Nanobody substitutions against a ubiquitin-like protease domain

A tryptophan on a helix marks this site on an asterid protein containing a ubiquitin-like protease family domain. The starting nanobody meets it with framework, CDR2 and CDR3 side chains. All structures and changes in binding described here are computed by a model, not measured.

Target: MADARVLDYKDTVLRSSDLDILRGPCYLNDQIIGFYFQYLASSFDCDDILLVPPSLSFWLTHTQDLDNQSVAPMDFCSKKVIIFSVNDNEDFGRGDDGSHWSLLVYDRSMNAFVHHDSMEGANNLHAVKLYEAVKPFVGRAAVASAKPKSSSSSAGNHNNNKKKEPAANNSMPSAASTAPPAFIESSSTPQQMNGYDCGLYVIAIARIICQRHTSNSKKKAENWFPALQKHVNASVELTLRDEVMKLIEDLRISD

Starting nanobody: QVKLEESGGGLVQAGGSLRLSCAASGRTSDVKGMGWFRQTPGKERELVAAIFWSFDFRHYADSVKGRFTISRDNAKSTVYLQMNSLKPEDTAVYYCAARRDGFRARYWGPGTQVTVSS

Modelled complex:
Amino acid sequence: MADARVLDYKDTVLRSSDLDILRGPCYLNDQIIGFYFQYLASSFDCDDILLVPPSLSFWLTHTQDLDNQSVAPMDFCSKKVIIFSVNDNEDFGRGDDGSHWSLLVYDRSMNAFVHHDSMEGANNLHAVKLYEAVKPFVGRAAVASAKPKSSSSSAGNHNNNKKKEPAANNSMPSAASTAPPAFIESSSTPQQMNGYDCGLYVIAIARIICQRHTSNSKKKAENWFPALQKHVNASVELTLRDEVMKLIEDLRISD
Amino acid sequence: QVKLEESGGGLVQAGGSLRLSCAASGRTSDVKGMGWFRQTPGKERELVAAIFWSFDFRHYADSVKGRFTISRDNAKSTVYLQMNSLKPEDTAVYYCAARRDGFRARYWGPGTQVTVSS
Repeated sequence: MADARVLDYKDTVLRSSDLDILRGPCYLNDQIIGFYFQYLASSFDCDDILLVPPSLSFWLTHTQDLDNQSVAPMDFCSKKVIIFSVNDNEDFGRGDDGSHWSLLVYDRSMNAFVHHDSMEGANNLHAVKLYEAVKPFVGRAAVASAKPKSSSSSAGNHNNNKKKEPAANNSMPSAASTAPPAFIESSSTPQQMNGYDCGLYVIAIARIICQRHTSNSKKKAENWFPALQKHVNASVELTLRDEVMKLIEDLRISD
Repeated sequence: QVKLEESGGGLVQAGGSLRLSCAASGRTSDVKGMGWFRQTPGKERELVAAIFWSFDFRHYADSVKGRFTISRDNAKSTVYLQMNSLKPEDTAVYYCAARRDGFRARYWGPGTQVTVSS
């Protein structure tokens, strides 16, 4: 009774204690980040983007022996951008909560995972763990396994009649077409100034990625890196908590 | 508070089947997923199977893949564990667990004994 329900939003229930965390000054929790990911997914309404709930990102990081059956419902292979959160919590099923949040983004056009950490280096090992766990299911090899393509038929470069064919055929993929995704630790991620606002950088960066992917200039194949430099800075530490609080109140009133 | 109530445990011959049920009551809107853990004396609890509401994601321990199936009733906060081809090694106390936070089980049932005789 002391922890009143404030908002039911999609799969997330926010309570008074979650809002106390959002007011700060403290680390965000997975409820606030998960809420905001669901808000972004609804706002941009793009089937090409997957925002993975923080609880699933943690599970994927720490669950041994993932297989295609486990991940099939997420439909990774149909997505052009997949956004994961990374947390430094290492104790699956134990009592310790992590404190530091960062973002791991798979981009299909680059065939790479990009790690954005507002305290550069802090979550690198946790991000690599998540990358290793999920890369078999998102990269070009995973796409080839899920839907064999004929274009790699003669594969190899030798007797390639090139052209190609209508790419949608069902031939076996060539070894070159199945290169594993790269892992990139971004050296250009905006850096936080205080010790606890990493979660604000996570949601701000996720927002920029969604905005760029759905913008009118998408045809230029521009990535989001310059937009991060331009639009994400220490001002998020001053304003974004209030912005999210106002969002929650607006959604509560509309409810 | 979320209360978890397990049922369906018991004694069964090797090769047989059991179906465990776990009903959640109380503040069930907090629950984002449920699962089953098991424990033998002197060992830590180990994950058996989990299901998350998001994307209906399901996961199984290697030792039970192909033999156990987790499912839920979409209209209820109830999950089931269908256990087929049971082995003596499956003998344990089985605990239902539910998660509010993404990182760990938050609520636990009292447990139900499963005994597989050879």

Numbering is sequential along each chain, without an antibody scheme. Substitutions are always in the binder, and each variant is compared with the reference, the best design so far.

1. Phe55→Leu and Phe103→Leu remove two rings. Phe55, in CDR2, packs against target Leu50, Pro53, Leu56, Pro73 and Met74; Phe103, in CDR3, against target Asp30, Phe58, Asn87 and Trp101. Predicted affinity falls, and the pose is uncertain. Leucine may underfill either site.

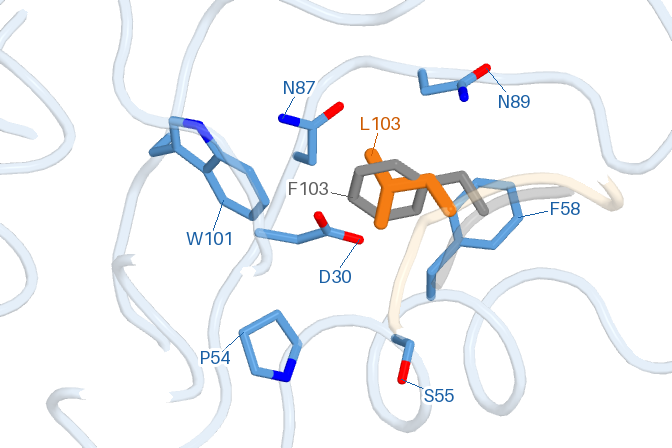
Phe103→Leu near target Phe58, Asn87 and Trp101, with the old side chain gray, the new one orange and target residues blue. Each close-up shows one of several predicted models, with close polar atoms joined by dashes; the text goes by what most predictions agree on, which may be fewer bonds.

2. Ser29→Phe in CDR1 accompanies Ser54→Asn and Phe57→Tyr in CDR2. Ser29 hydrogen-bonds to target Arg5, Ser54 grazes the surface, and Phe57 lies against target Leu56, Trp59, Leu60, Ser70 and Met74. The set is predicted to be deleterious, with no reliable placement. Losing the serine hydroxyl or adding polar groups beside nonpolar surface could be responsible.

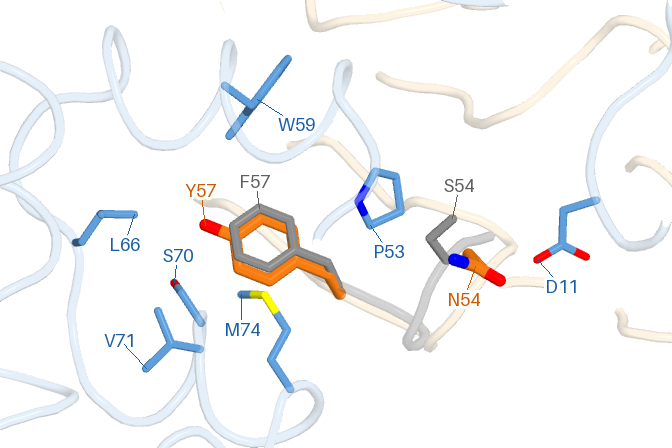
Phe57→Tyr and Ser54→Asn, overlaid on the earlier pose, near target Pro53, Trp59 and Met74.

3. Phe57→Gly strips that ring from its largely hydrophobic patch, while Gly102→Tyr enlarges a CDR3 residue that only brushes target Asp30 and Ser55. Predicted affinity is lower and the binding mode unresolved. Lost packing at 57 is a plausible cause, though the tyrosine may contribute.

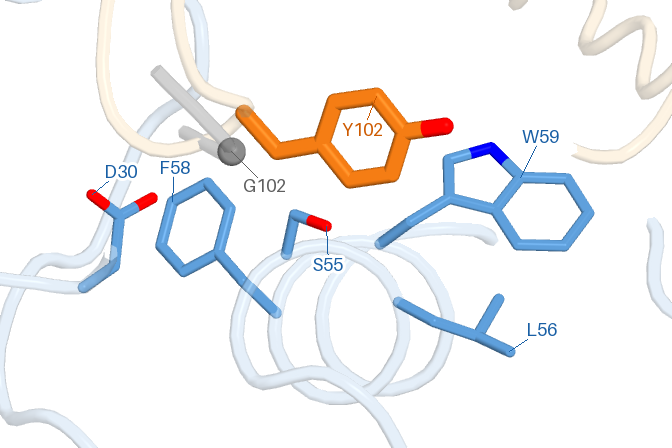
Gly102→Tyr near target Asp30, Ser55 and Phe58.

4. Phe55→Met and Phe57→Glu replace both of those CDR2 rings, and Arg100→Gln removes a CDR3 charge. Arg100 pairs with target Asp18 and contacts target Gln31, but sits near the like-charged target Arg15. Predicted affinity falls, without a dependable pose. A carboxylate among the target's leucines is one likely liability.

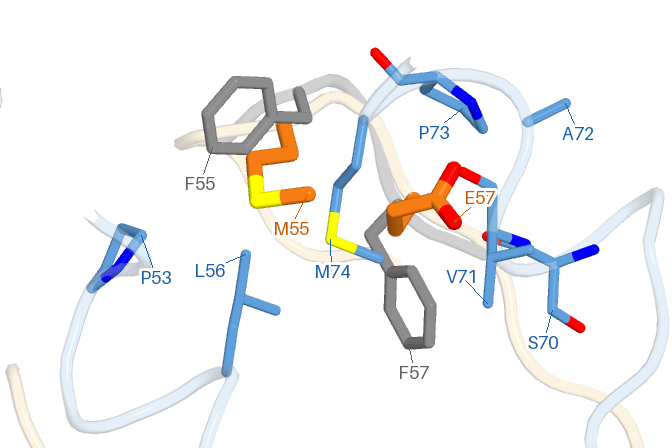
Phe55→Met and Phe57→Glu, overlaid on the earlier pose, near target Leu56, Pro73 and Met74.

5. Gly102→Ile, alone, puts a branched side chain where glycine makes almost no contact. Predicted affinity rises, and this becomes the reference. Ile102 packs against target Asp30, Phe58, Asn87 and Trp101, previously the partners of binder Phe103, and its backbone hydrogen-bonds to target Asp30 and Asn89. Binder Arg27 gains a salt bridge to target Asp3, while some packing elsewhere is lost. Isoleucine probably seats CDR3 better in this partly aromatic pocket.

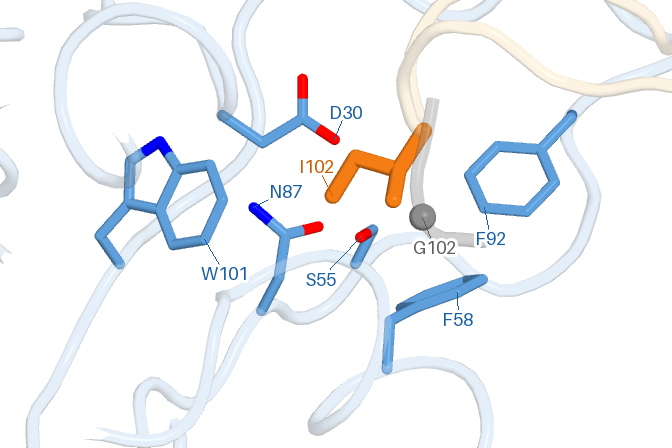
Gly102→Ile, with the designs superposed, near target Phe58, Asn87 and Trp101.

6. Arg100→Pro removes the side chain paired with target Asp18, and Ile102→Val shortens the pocket residue by one carbon. Predicted affinity falls sharply, and the model cannot place the binder with confidence. Proline may distort the loop, or valine may reach too little of the pocket.

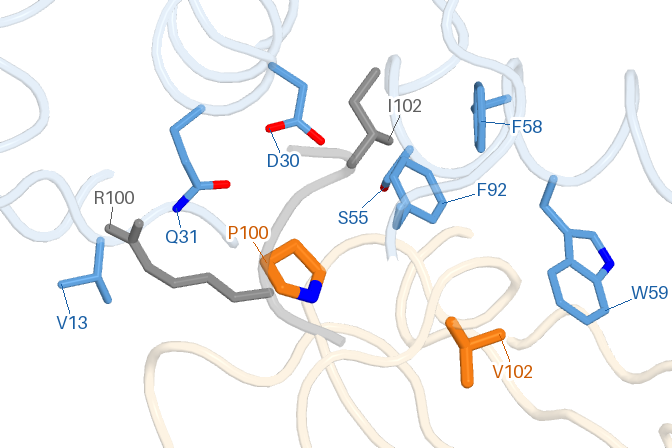
Ile102→Val and Arg100→Pro, overlaid on the earlier pose, near target Asp30, Gln31 and Phe58.

7. Ala50→Ser adds a hydroxyl to a CDR2 methyl group resting on target Trp59. This is predicted to be strongly deleterious, leaving the pose in doubt. A hydroxyl against the indole would presumably shed water without finding a good partner.

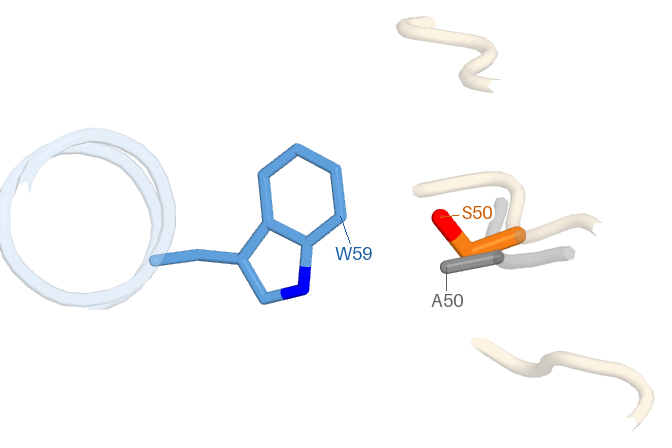
Ala50→Ser beside target Trp59.

8. Ser54→Gly deletes a side chain that only skims target Asp11, Pro53 and Leu56. Predicted affinity is much lower, with no settled pose. Such faint contacts do not explain the drop; glycine may loosen CDR2.

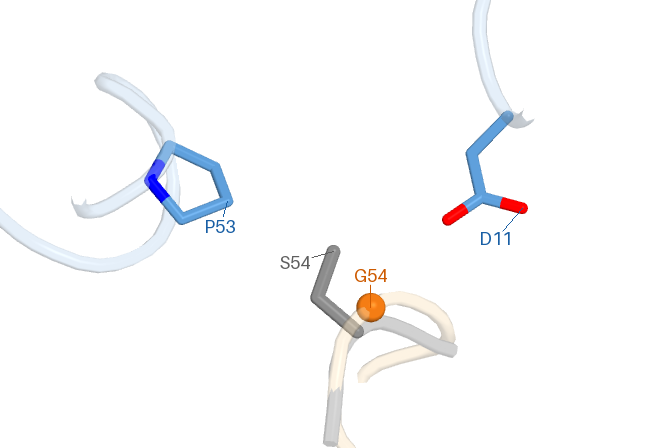
Ser54→Gly near target Asp11 and Pro53.

9. Ile102→Arg introduces a long, charged side chain where isoleucine touches target Phe58 and Trp101. Predicted affinity falls steeply and the placement is unreliable. Despite target Asp30 nearby, the pocket seems to prefer something compact and nonpolar.

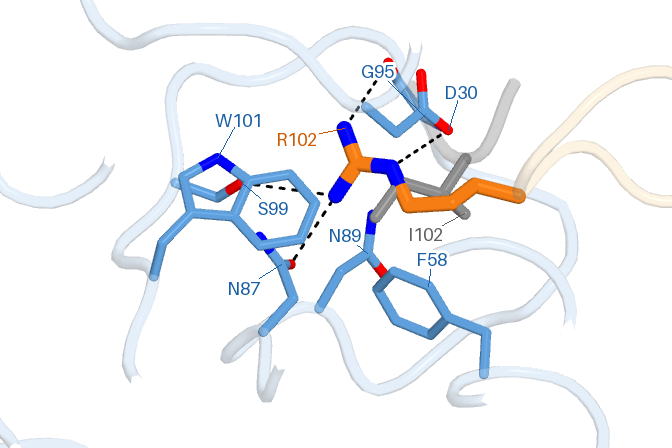
Ile102→Arg near target Asp30, Phe58 and Trp101.

10. Phe55→Met, His59→Tyr and Phe103→Val come together. Phe55 covers the patch around target Pro53 and Pro73, binder His59 in CDR2 touches target Thr63, and Phe103 now lies against target Asn29, Ser99 and Trp101. Predicted affinity is lower, and no trustworthy pose emerges. Flexible methionine may cover the prolines less well than a flat ring, but its effect is not isolated.

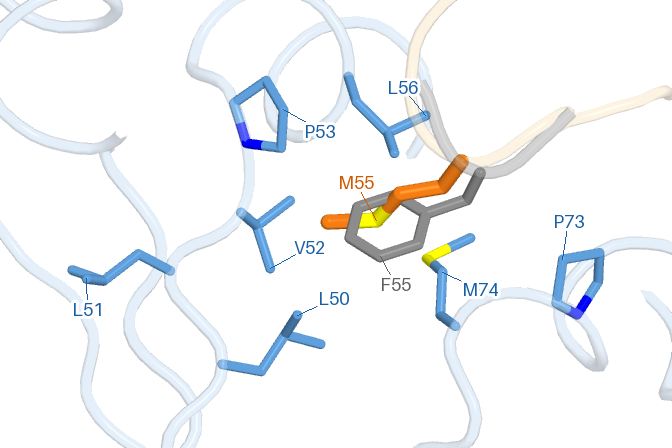
Phe55→Met near target Leu50, Pro53, Pro73 and Met74.

11. Asp30→Asn in CDR1 neutralizes the binder's salt bridge to target Arg15. Alongside it, Arg100→Gly removes the partner of target Asp18, and Phe103→Tyr adds a hydroxyl to the ring beside target Trp101. The combination is predicted to be highly deleterious, with uncertain geometry. Losing two ion pairs at once could account for that.

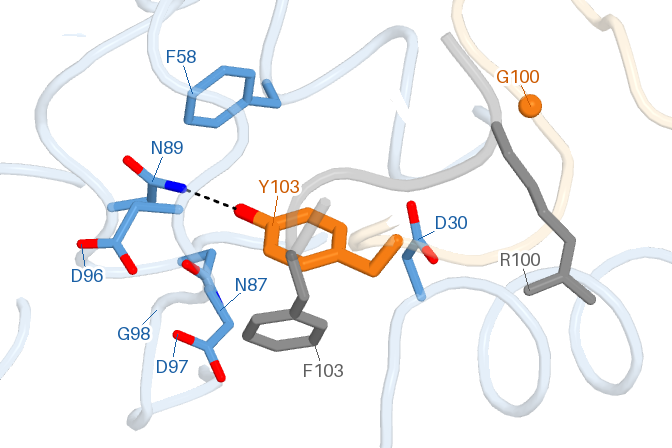
Phe103→Tyr and Arg100→Gly near target Asp30, Asn87 and Asp97.

12. Asp30→Tyr changes only the binder residue that packs and pairs with target Arg15. Predicted affinity falls a long way, and the pose is ill defined. Tyrosine can stack on arginine, but apparently cannot stand in for the compact carboxylate here.

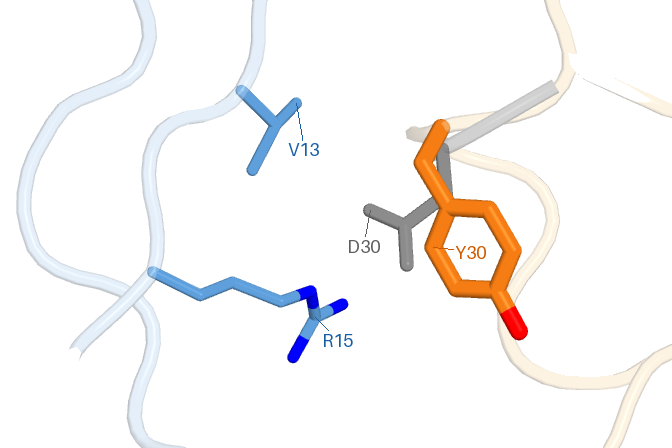
Binder Asp30→Tyr near target Val13 and Arg15.

13. Asp30→Gln, Phe52→Met and Phe57→His alter the binder's salt bridge to target Arg15, a CDR2 ring on target Trp59, and the ring against target Leu56 and Leu60. Predicted affinity is far lower, without a credible placement. The missing charge fits the other results at binder position 30, and histidine may be too polar for the leucines.

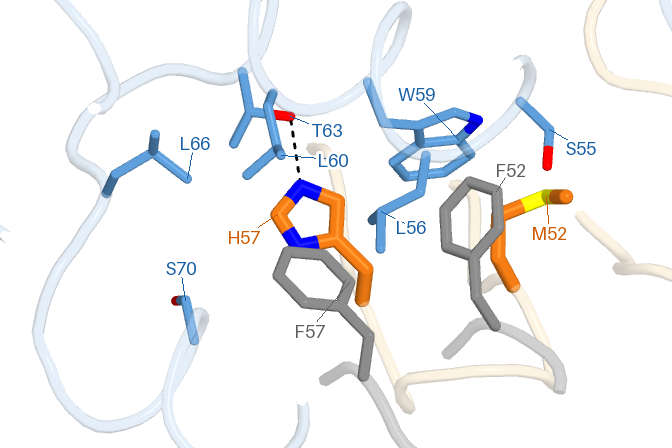
Phe57→His and Phe52→Met near target Leu56, Trp59 and Leu60.

14. Phe52→Trp and His59→Tyr enlarge the binder rings touching target Trp59 and Thr63, respectively, while Arg100→Ser removes the link to target Asp18. The trio is predicted to be strongly deleterious, and its pose is doubtful. Crowding along the helix is possible, but the causes cannot be separated.

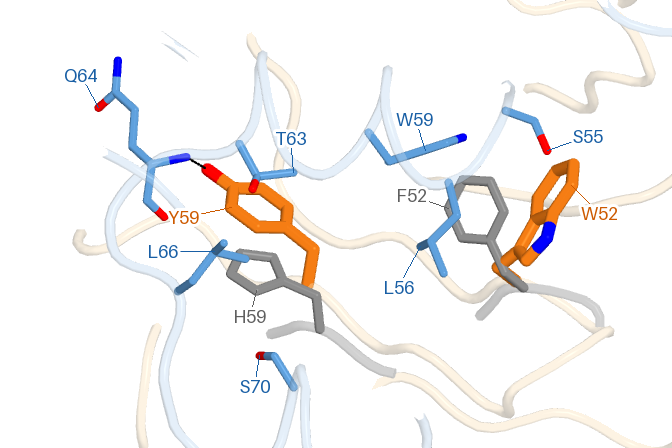
His59→Tyr and Phe52→Trp near target Leu56, Trp59 and Thr63.

15. Ser54→Ala removes the hydroxyl from the lightly contacting CDR2 serine, and Arg106→Phe replaces a CDR3 residue that scarcely reaches target Trp59. Predicted affinity rises substantially, giving a new reference. Phe106 packs against target Phe92 and Gly93, whereas Ala54 only grazes target Pro53. Binder Arg99, Arg100 and Lys65 gain hydrogen bonds, and Lys32 loses one. The new aromatic packing is the more visible explanation, although alanine may also help.

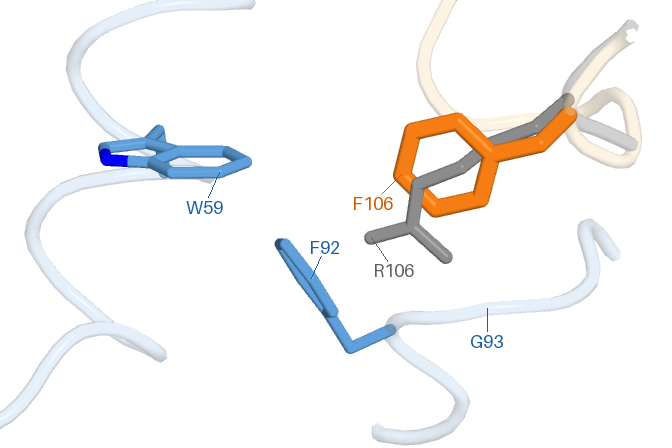
Arg106→Phe near target Trp59, Phe92 and Gly93.

16. Phe52→Val, Asp101→Ser and Phe103→Leu all shrink side chains. Phe52 touches target Leu56 and Trp59, Asp101 in CDR3 sits near the like-charged target Asp30, and Phe103 contacts target Asn29, Asn87, Gly98 and Trp101. The set is predicted to be beneficial and is carried forward. Ser101 hydrogen-bonds to target Asp30, plausibly turning repulsion into attraction. Val52 keeps target Trp59, Leu103 keeps target Asn29 and Gly98, and Ala54 now packs on target Pro53 and Leu56. Binder Arg100 loses its salt bridge, so that pair appears dispensable. Leu103 also featured in variant 1; its ring may matter less now that Ile102 fills the pocket.

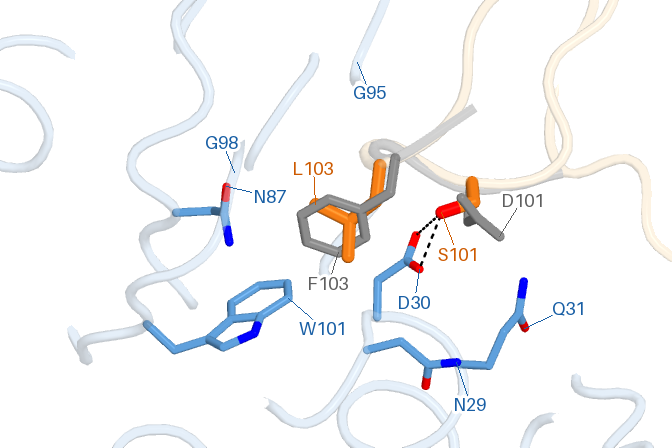
Phe103→Leu and Asp101→Ser near target Asn29, Asp30 and Gly98.

17. Phe57→Trp enlarges the ring against target Leu56, Leu60, Leu66 and Ser70, and Leu103→Val shortens the contact with target Asn29 and Gly98. Predicted affinity falls, so the reference stands. Trp57 reaches target Trp59 and Thr63 and hydrogen-bonds to the backbone of target Ser70, but binder Arg58 loses its own bond to that serine. Val103 makes hardly any contact. These losses may outweigh the gains, which include the restored Arg100 salt bridge.

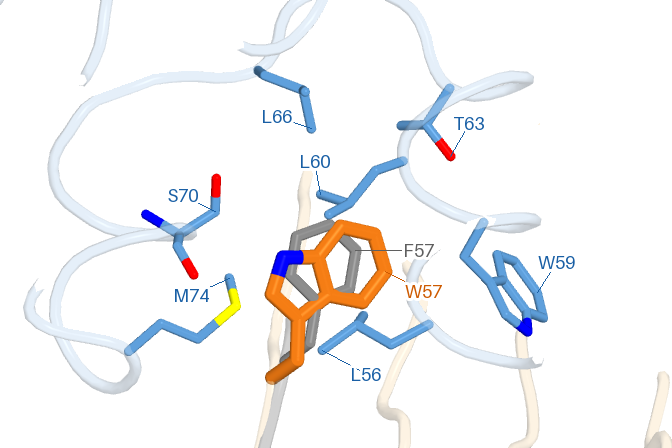
Phe57→Trp near target Leu56, Trp59, Leu60 and Ser70.

The best design is variant 16, carrying Phe52→Val, Ser54→Ala, Asp101→Ser, Gly102→Ile, Phe103→Leu and Arg106→Phe. Its predicted affinity is much higher than the starting nanobody's, and its interface is modelled with confidence.

Final nanobody: QVKLEESGGGLVQAGGSLRLSCAASGRTSDVKGMGWFRQTPGKERELVAAIVWAFDFRHYADSVKGRFTISRDNAKSTVYLQMNSLKPEDTAVYYCAARRSILRAFYWGPGTQVTVSS

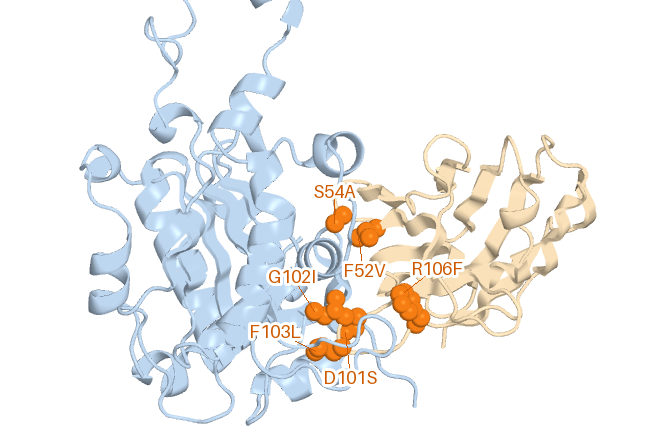
The final complex, with the target pale blue, the binder pale orange and side chains that differ from the start as orange spheres.

The predictions favor nonpolar cover for target Trp59, supplied by binder Leu47, Ala50 and Val52, with Ala54, Phe55 and Phe57 on the neighboring prolines and leucines. Every variant replacing either phenylalanine ranks lower, though always with other substitutions present. In CDR3, they favor isoleucine at 102 against target Phe58 and Trp101, the only gain isolated by a single substitution. With less certainty, they favor phenylalanine at 106 against target Phe92, a neutral hydrogen-bond donor at 101 facing target Asp30, and leucine at 103. In CDR1, they favor keeping aspartate at 30 opposite target Arg15. The changes to avoid are a hydroxyl at binder position 50, glycine at 54, arginine at 102 and loss of the carboxylate at 30.